# Shaping a minibinder for a Chloroflexota response regulator

The target was a DNA-binding response regulator from Chloroflexota, possibly just one domain of the full protein. Its binding site combined a largely hydrophobic helix, the edge of a neighbouring strand and a few charged side chains.

Target sequence: MSDANIHPKILVIDDDPAQCDMIAETLSAEGYRVRKANSGAEGLELFKADPPDMVVVDFAMPAMNGIEFVTAMRAIETRRTLVLMVAGYAQGFLAALDVSGGVDSYLIKPILKHDLLARVADLFAGRF

The starting design, a 94-residue minibinder: SEELEEIFDKIFDDFEEYIEEDGMSKKEYKEYIKDFLEKFIERLEEAGILDEEMLRAFVQAIVDFVQKYPDKGFKENFPSKLRKFIYEFFFDNQ

Backbone model:
């Protein structure tokens, strides 16, 4: 088995470019193959072109929020994609109670690098 | 701490009394839970119980709890399980 053939692919979707870059850089440094989008619409186009193993998506985005993105993504996916949603304090439990069934885990802001890495690792390991 | 427990008990007694009403759809029940949690947090903030760090930790813990709760039995067991979970978050290992 080739030791270079499995690096999980992660798509990071966040309309704040600085936060998007920080998340992407943290995950890339850990060895994940990362792509970035700064809108839900851009995220859907990248998802169609090269489906990732996981999406890290912010909830509060203009035009298409994170839940709307996940709903659209679930409608077009060909295999289950893991979803980690990033949310602020006031909206985290509301998003979880929406019970869309489309989000596998949540990370409440502010994002700490070790928390991000731990949740991503747990999701890939099947420990939700 | 005993005074704090009485405040929590009052809040949850009001919540459980309302939730015992028959006839709610699953969607209506979840909307009520959302409203309850918002008001619960407001009451804790007014009482000076939550700072920003504790608010983040509490919201993270609730989100994790809800995410793992099965849809089957949600209306039957969730209120008491939520109460127990929240009580343990604030008072366990004191």
């Amino acid at each position: 088995m080739s030791d270079a053939n499995i690096h999980p692919k992660i798509l990071v979707i966040d309309d704040d470019p600085a936060q998007c870059d920080m998340i992407a850089e943290t995950l890339s440094a850990e060895g994940y193959r990362v792509r970035k989008a700064n809108s839900g619409a851009e995220g859907l186009e990248l998802f169609k072109a090269d489906p990732p193993d996981m999406v890290v998506v912010d909830f509060a985005m203009p035009a298409m929020n994170g839940i709307e993105f996940v709903t659209a993504m679930r409608a077009i996916e060909t295999r289950r994609t893991l979803v980690l949603m990033v949310a602020g304090y006031a909206q985290g439990f509301l998003a979880a109670l929406d019970v869309s069934g489309g989000v596998d885990s949540y990370l409440i802001k502010p994002i700490l690098k070790h928390d991000l890495l731990a949740r991503v690792a747990d999701l890939f390991a099947g420990r939700f | 701490s005993e005074e704090l427990e009485e405040i929590f008990d009052k809040i949850f007694d009001d919540f459980e009394e309302y939730i015992e009403e028959d006839g709610m759809s699953k969607k209506e029940y979840k909307e009520y839970i959302k409203d309850f949690l918002e008001k619960f947090i407001e009451r804790l903030e007014e009482a000076g119980i939550l700072d920003e760090e504790m608010l983040r930790a509490f919201v993270q813990a609730i989100v994790d709890f809800v995410q793992k709760y099965p849809d089957k039995g949600f209306k039957e067991n969730f209120p008491s399980k939520l109460r127990k979970f929240i009580y343990e978050f604030f008072f366990d290992n004191q």

All structures and effects on binding described here came from a predictive model, not from laboratory measurements.

The target's helix presented Y89, F93, L94 and L97, its strand offered the backbone of Y106 and I108, and D115 and R119 supplied charge. The binder faced them with helices 2 and 3. Below, residues numbered 89 or higher belong to the target, and the rest to the binder. Each step modified the current lead, the best design up to that point.

## Helices 2 and 3 across the site

Step 1. In the D64F variant, the predicted bond with the target was far weaker than in the starting design. D64, on helix 3, had formed a salt bridge with target R119. Phenylalanine has no charge to pair with arginine, which may explain why the model could no longer place the binder reliably. D64 stayed.

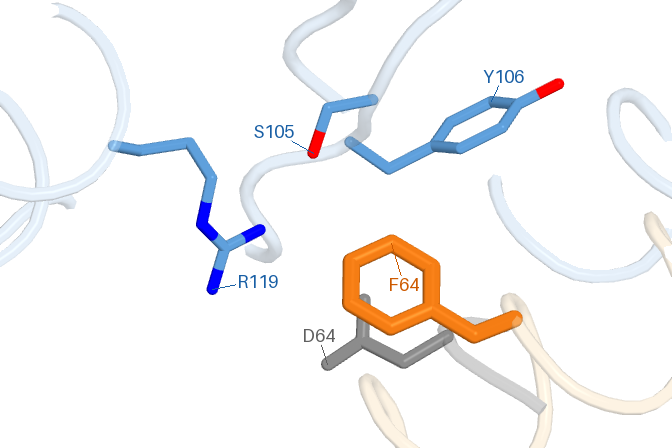
D64F beside target S105, Y106 and R119, with the old side chain in gray, the new one in orange and target residues in blue. In every panel, a dashed line is a polar contact in that particular model; the text goes by what most predictions agree on, which may be fewer bonds.

Step 2. A note on E38D+I41V+L55P: predicted binding went down. On helix 2, the shorter D38 gave up packing against target F93 and L94, while V41 kept F93 and added Y89. On helix 3, P55 lost leucine's contact with Y89. Proline may also have strained the helix, but its effect was not isolated. All three changes were dropped.

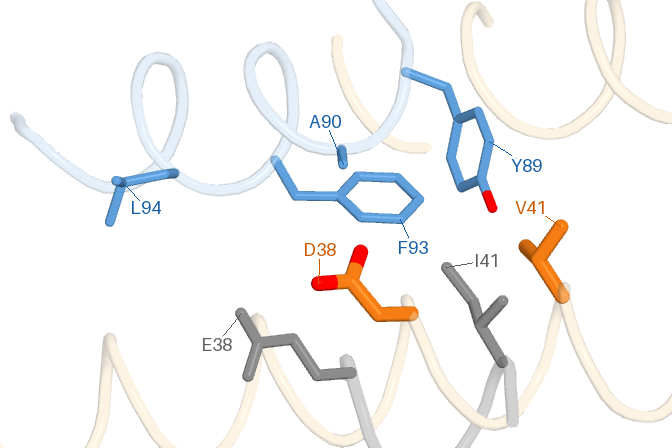
E38D and I41V with target Y89, A90, F93 and L94.

Step 3. When E38D+L55E was introduced, modelled binding improved, making this the current lead. D38 only grazed target Y89, and E55 had no lasting partner. The binder shifted, however, bringing K30 against target L97 and K34 against A90 and F93, while R56 lost its contact with I108 and its hydrogen bond to P110. The gain may have come from this new seating.

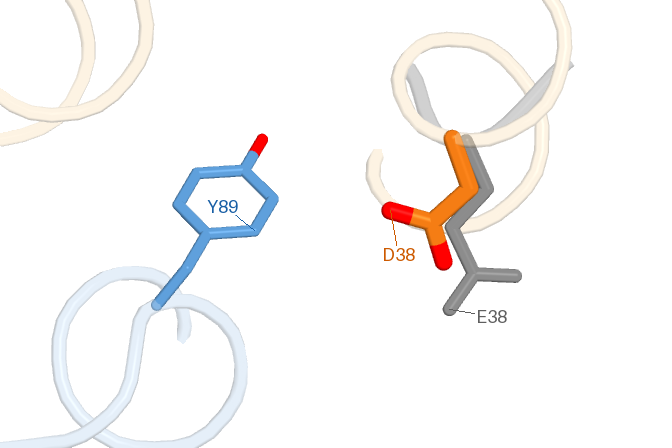
E38D near target Y89, with the old binder laid onto the new pose.

## Helix 3 against the hydrophobic patch

Step 4. In silico, the affinity of I62V+V63W declined sharply relative to the current lead. I62 had touched target F93, and V63 had nestled among Y89, G92, F93, Y106 and I108. No trustworthy bound arrangement emerged, and the pair was discarded. Tryptophan was probably too large for such an enclosed spot, though shortening I62 could have contributed.

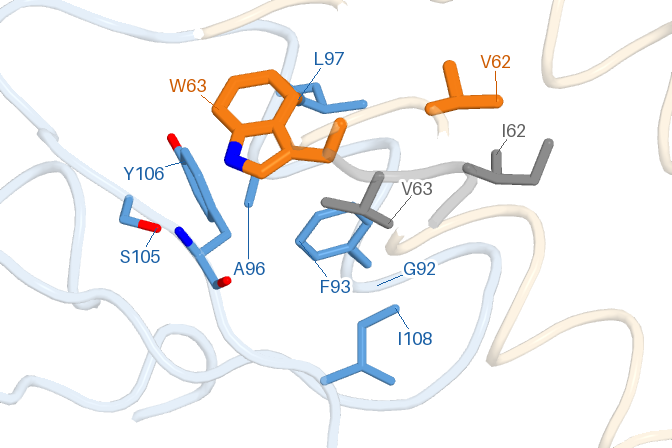
V63W and I62V among target residues including G92, F93, Y106 and I108.

Step 5. Once E31R+I62M was made, the predicted interaction was undermined, so neither change was kept. E31, on helix 2, had brushed target L94, whereas arginine found no regular contact. M62 lay against F93 just as isoleucine had. These small differences in contact did not clearly explain the loss.

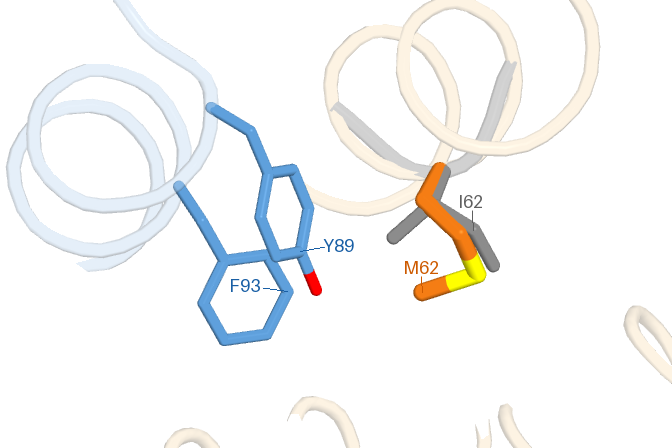
I62M next to target Y89 and F93.

Step 6. Putting V59M+V66A into the binder raised its computed affinity, and both changes were carried forward. M59 maintained the contact with target Y89. A66 kept F93 and L97 but no longer reached A96, and binder F78, on helix 4, gained a contact with F93. The smaller alanine may have let that ring approach, or flexible methionine may have fitted Y89 better.

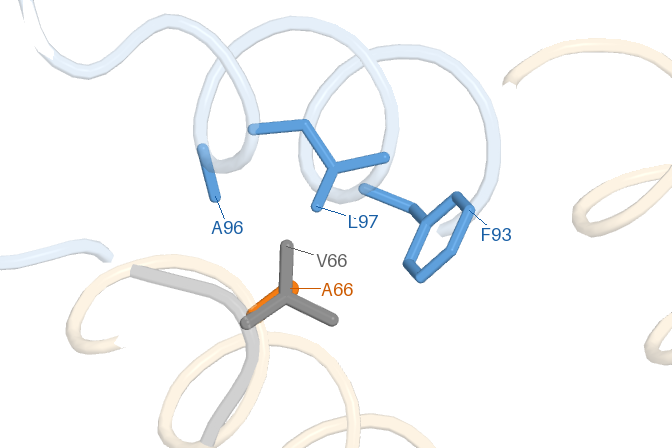
V66A facing target F93, A96 and L97.

## The polar flank and the packing around F93

Step 7. In the L37G+R56M+F78Y variant, the modelled bond was far weaker than in the current lead. G37 had no side chain to cover target F93, and Y78 lost phenylalanine's hold on F93 and L97. M56 still rested on P110 and L112, without arginine's salt bridge to D115. Uncovering the hydrophobic patch was a plausible cause, though the three effects could not be separated. The set was rejected.

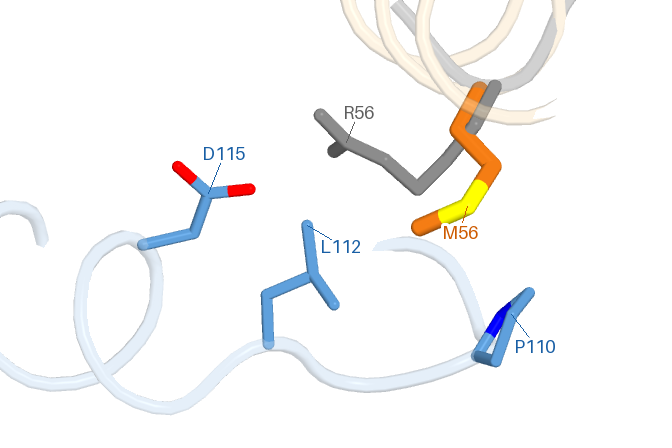
R56M with target P110, L112 and D115.

Step 8. For Q60D+A66L+D71E, expected binding went down steeply, and none was retained. Q60 had hydrogen-bonded to the backbone of target Y106 and I108, A66 had sat against F93 and L97, and loop residue D71 had no stable contact. The variant's position on the target was uncertain. Aspartate, being shorter than glutamine and lacking its amide donor, probably suited the strand poorly, and leucine may have crowded position 66.

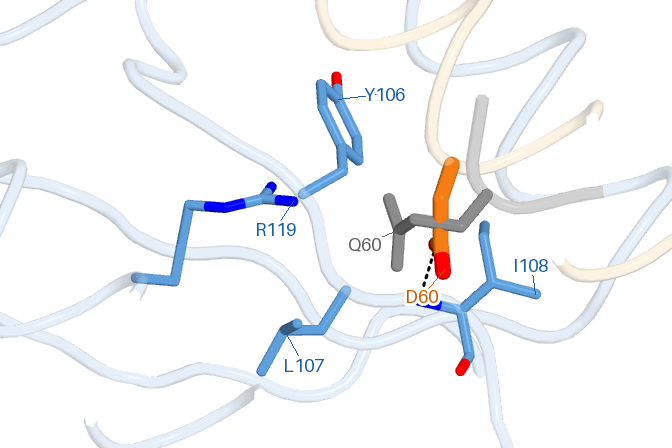
Q60D alongside target Y106, L107, I108 and R119.

Step 9. With A66N+F78K introduced, binding was predicted to weaken greatly. Both original residues had pressed against target F93 and L97, and their replacements yielded no dependable complex. Burying an amide or a charge against hydrocarbon strips away water without offering a polar partner, a likely problem here. A66 and F78 remained.

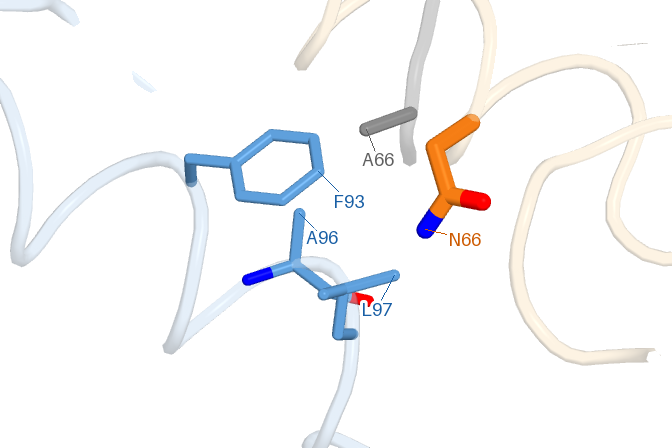
A66N opposite target F93, A96 and L97.

Step 10. The computed affinity of I33V+L37A fell well below that of the current lead, and the pair was set aside. Both smaller helix 2 residues still touched target F93, and V33 added L97, but binder F78 lost its contact with F93. Trimming the two side chains presumably left looser packing around that ring.

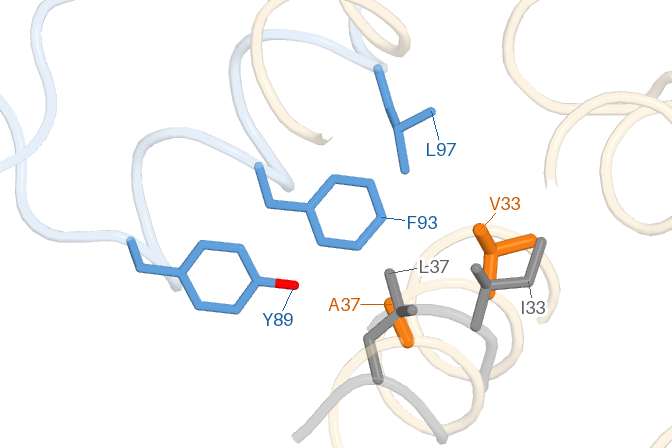
L37A and I33V with target Y89, F93 and L97.

Step 11. Once A66K+Q67E was in place, the modelled interaction was badly undermined, with no convincing placement of the binder. Lysine put a long, charged chain where alanine had met target F93 and L97. Q67 had leaned on Y106 and hydrogen-bonded to the backbone of V103 and D104, and glutamate cannot donate such bonds. Either change could have done the damage, and both were dropped.

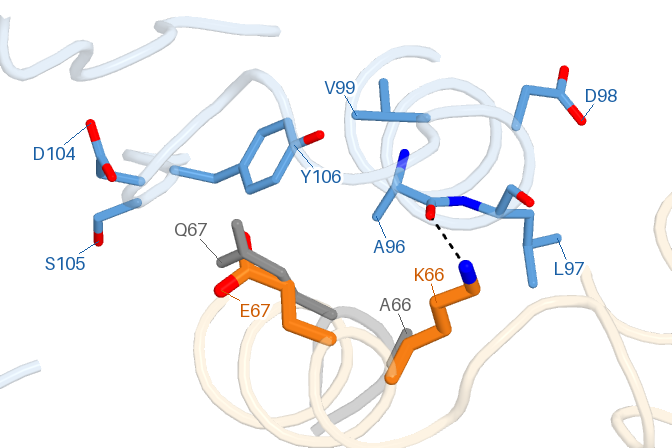
Q67E and A66K near target residues including L97, D104 and Y106.

Step 12. When M59I+I62Y went into the binder, predicted affinity fell a long way. I59 kept target Y89 and added I108, but Y62 lost isoleucine's contacts with Y89 and F93. The binder moved, and its I33 and A66 also came away from F93. Tyrosine's bulk may have forced the shift, although the branched I59 could share responsibility. The current lead stood.

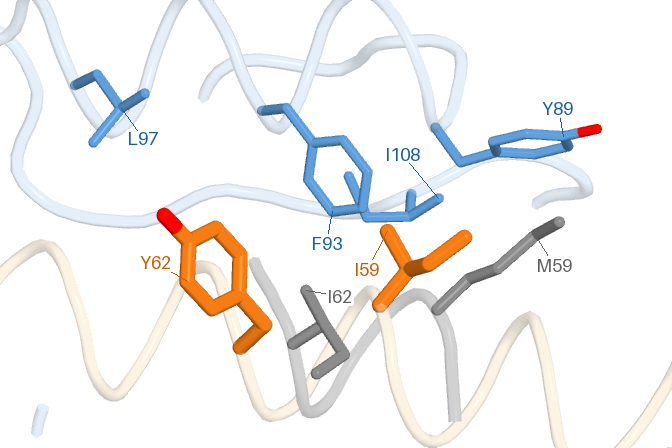
M59I and I62Y with target Y89, F93, L97 and I108.

## The strand edge and the face of helix 2

Step 13. In the L37I+D38V+R56H variant, the predicted bond was stronger, and all three changes joined the current lead. I37 preserved the contact with target F93, and V38 packed against Y89, which aspartate had only skimmed. H56 gave up the salt bridge to D115, but kept P110 and L112 and formed hydrogen bonds to the backbone of I108 and P110. Both the hydrophobic contact and the new bonds may have helped.

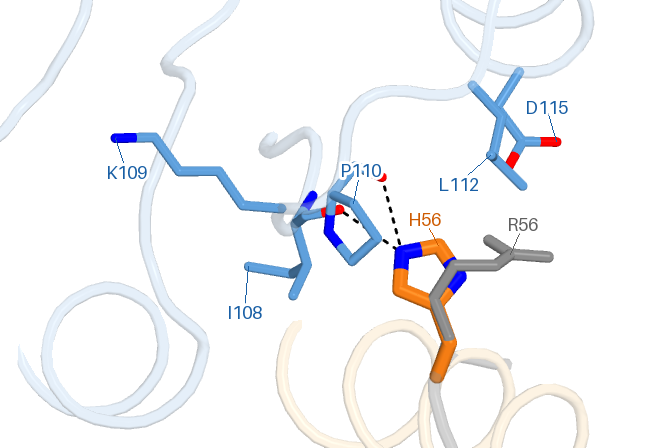
R56H beside target I108, K109, P110, L112 and D115.

Step 14. A note on Q60E+Q67V: computed binding went down heavily, and the glutamines were kept. Q60 had bonded to the backbone of target Y106 and I108, and Q67 to that of V103 and D104. Without them, the model settled on no reliable complex. Neither replacement has a side-chain hydrogen bond donor, which suggested that this stretch of backbone favored amides.

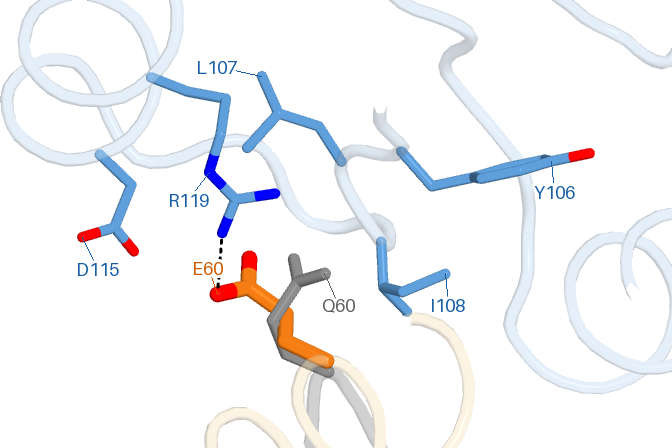
Q60E with target Y106, L107, I108, D115 and R119.

Step 15. When I37F+P70I was introduced, modelled binding weakened severely. F37 reached target Y89 as well as F93, and I70 gave the binder's loop a new contact with L97. Meanwhile, along helix 2, E31 lost target L94, K34 lost A90 and V38 lost Y89. The larger ring may have propped the helix away, or removing proline may have altered the loop. Neither change survived.

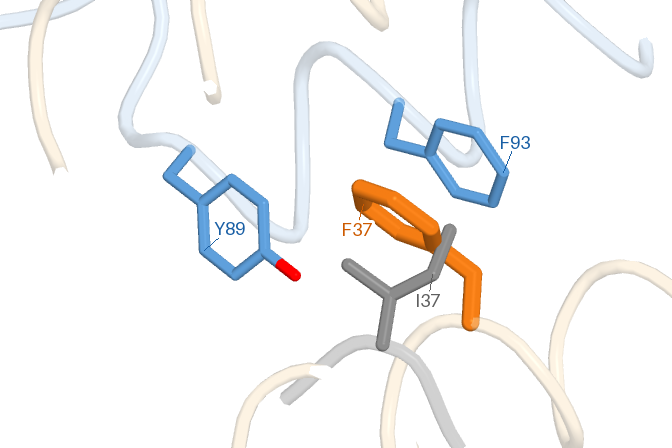
I37F against target Y89 and F93.

Step 16. In silico, the K34A variant's affinity declined relative to the current lead, so lysine stayed. K34 had lain across target A90, F93 and L94, whereas alanine missed A90. Nearby, binder I37 switched from F93 to Y89, and I41 lost Y89. This single change suggested that lysine's long hydrocarbon stem was useful packing material.

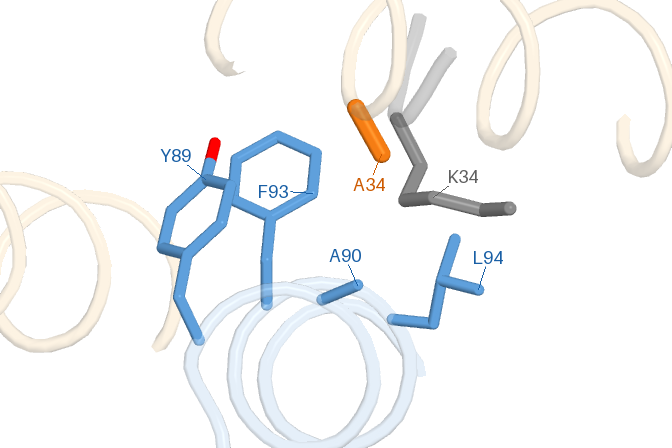
K34A with target Y89, A90, F93 and L94.

Step 17. Once K30Y+V38L was made, the expected interaction was weakened, and the pair was left behind. Y30 still touched target L97 but lacked lysine's hydrogen bond to its backbone. L38 remained on Y89, which gained other binder neighbours but lost I41. On helix 4, F74 parted from L97 and F78 from F93. Those losses apparently outweighed the gains.

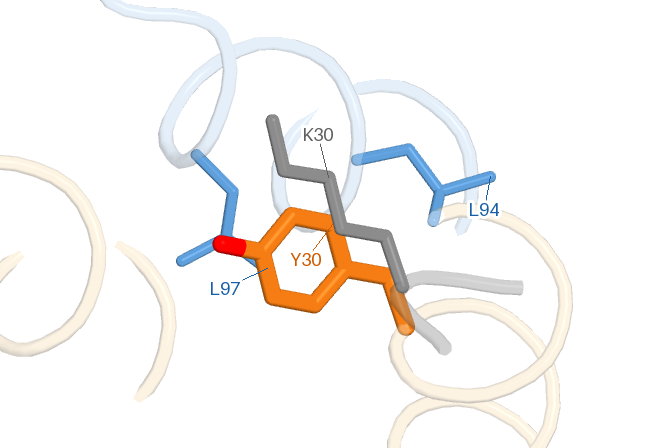
K30Y near target L94 and L97.

Step 18. Putting K34E+Q60N into the binder sharply lowered its predicted affinity. E34 retained lysine's contacts with target A90, F93 and L94. N60 still touched I108, but lost R119 and the backbone hydrogen bonds to Y106 and I108. Asparagine's amide, one carbon shorter in reach, probably fell short of the strand, though the charge reversal at 34 may also have mattered. Both were rejected.

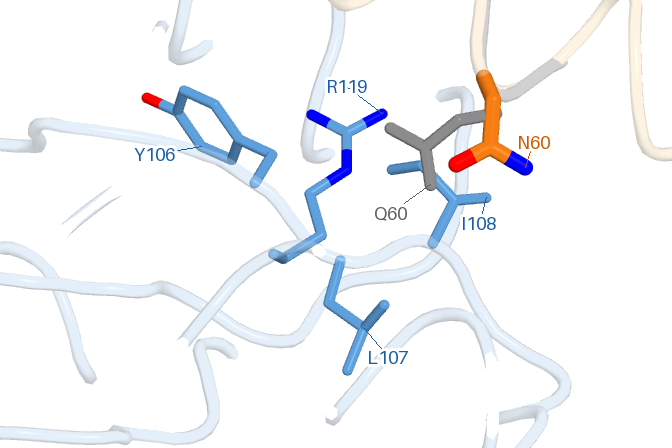
Q60N alongside target Y106, L107, I108 and R119.

Step 19. In the Y29M variant, the modelled bond was stronger than in the current lead, and the change was kept. Neither tyrosine nor methionine at this helix 2 position made a persistent contact with the target, so the contacts did not explain the gain.

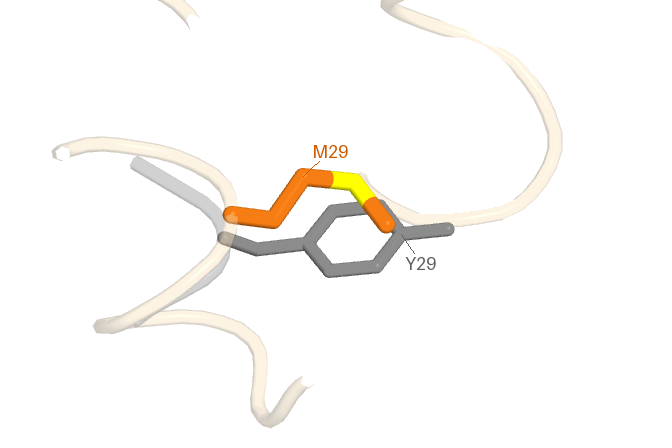
Y29M, with no target residue close enough to be drawn.

## The interface as a whole

The best design came from step 19, and its predicted binding was far better than that of the start. It carried Y29M+L37I+E38V+L55E+R56H+V59M+V66A, with position 38 having passed through aspartate on the way.

Final sequence: SEELEEIFDKIFDDFEEYIEEDGMSKKEMKEYIKDFIVKFIERLEEAGILDEEMEHAFMQAIVDFAQKYPDKGFKENFPSKLRKFIYEFFFDNQ

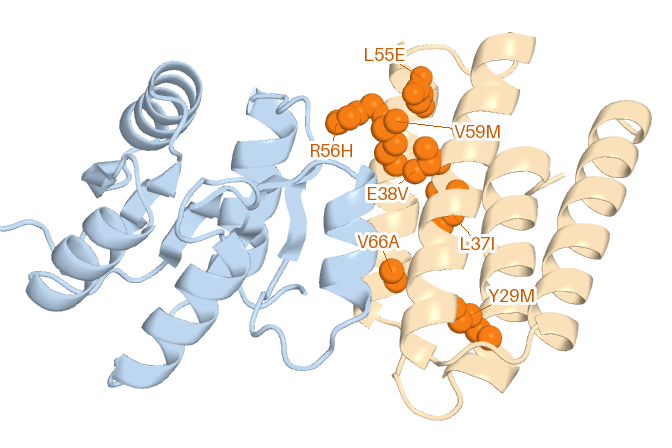
The final complex, with the target in pale blue, the binder in pale orange and side chains that differ from the start as orange spheres.

The predictions favored a close hydrophobic fit around target Y89, F93 and L97. Binder I33, I37, V38, I41, M59 and I62 supplied medium-sized side chains, V63 and A66 filled the tight spots, and F74 and F78 added rings from helix 4. The long stem of K34 extended that cover over target A90 and L94.

Beside this patch, they favored polar groups able to reach the target's backbone: glutamine at 60 and 67, and histidine at 56. Aspartate at 64, paired with target R119, fared far better than phenylalanine, whereas the salt bridge to D115 could be given up.

Most changes came in groups, so preferences at single positions remain largely inferences. On that footing, the predictions favored avoiding bulky rings at 62 and 63, large or polar residues at 66, polar groups at 78, tiny or aromatic residues at 37, and replacements that shorten or remove the amides at 60 and 67.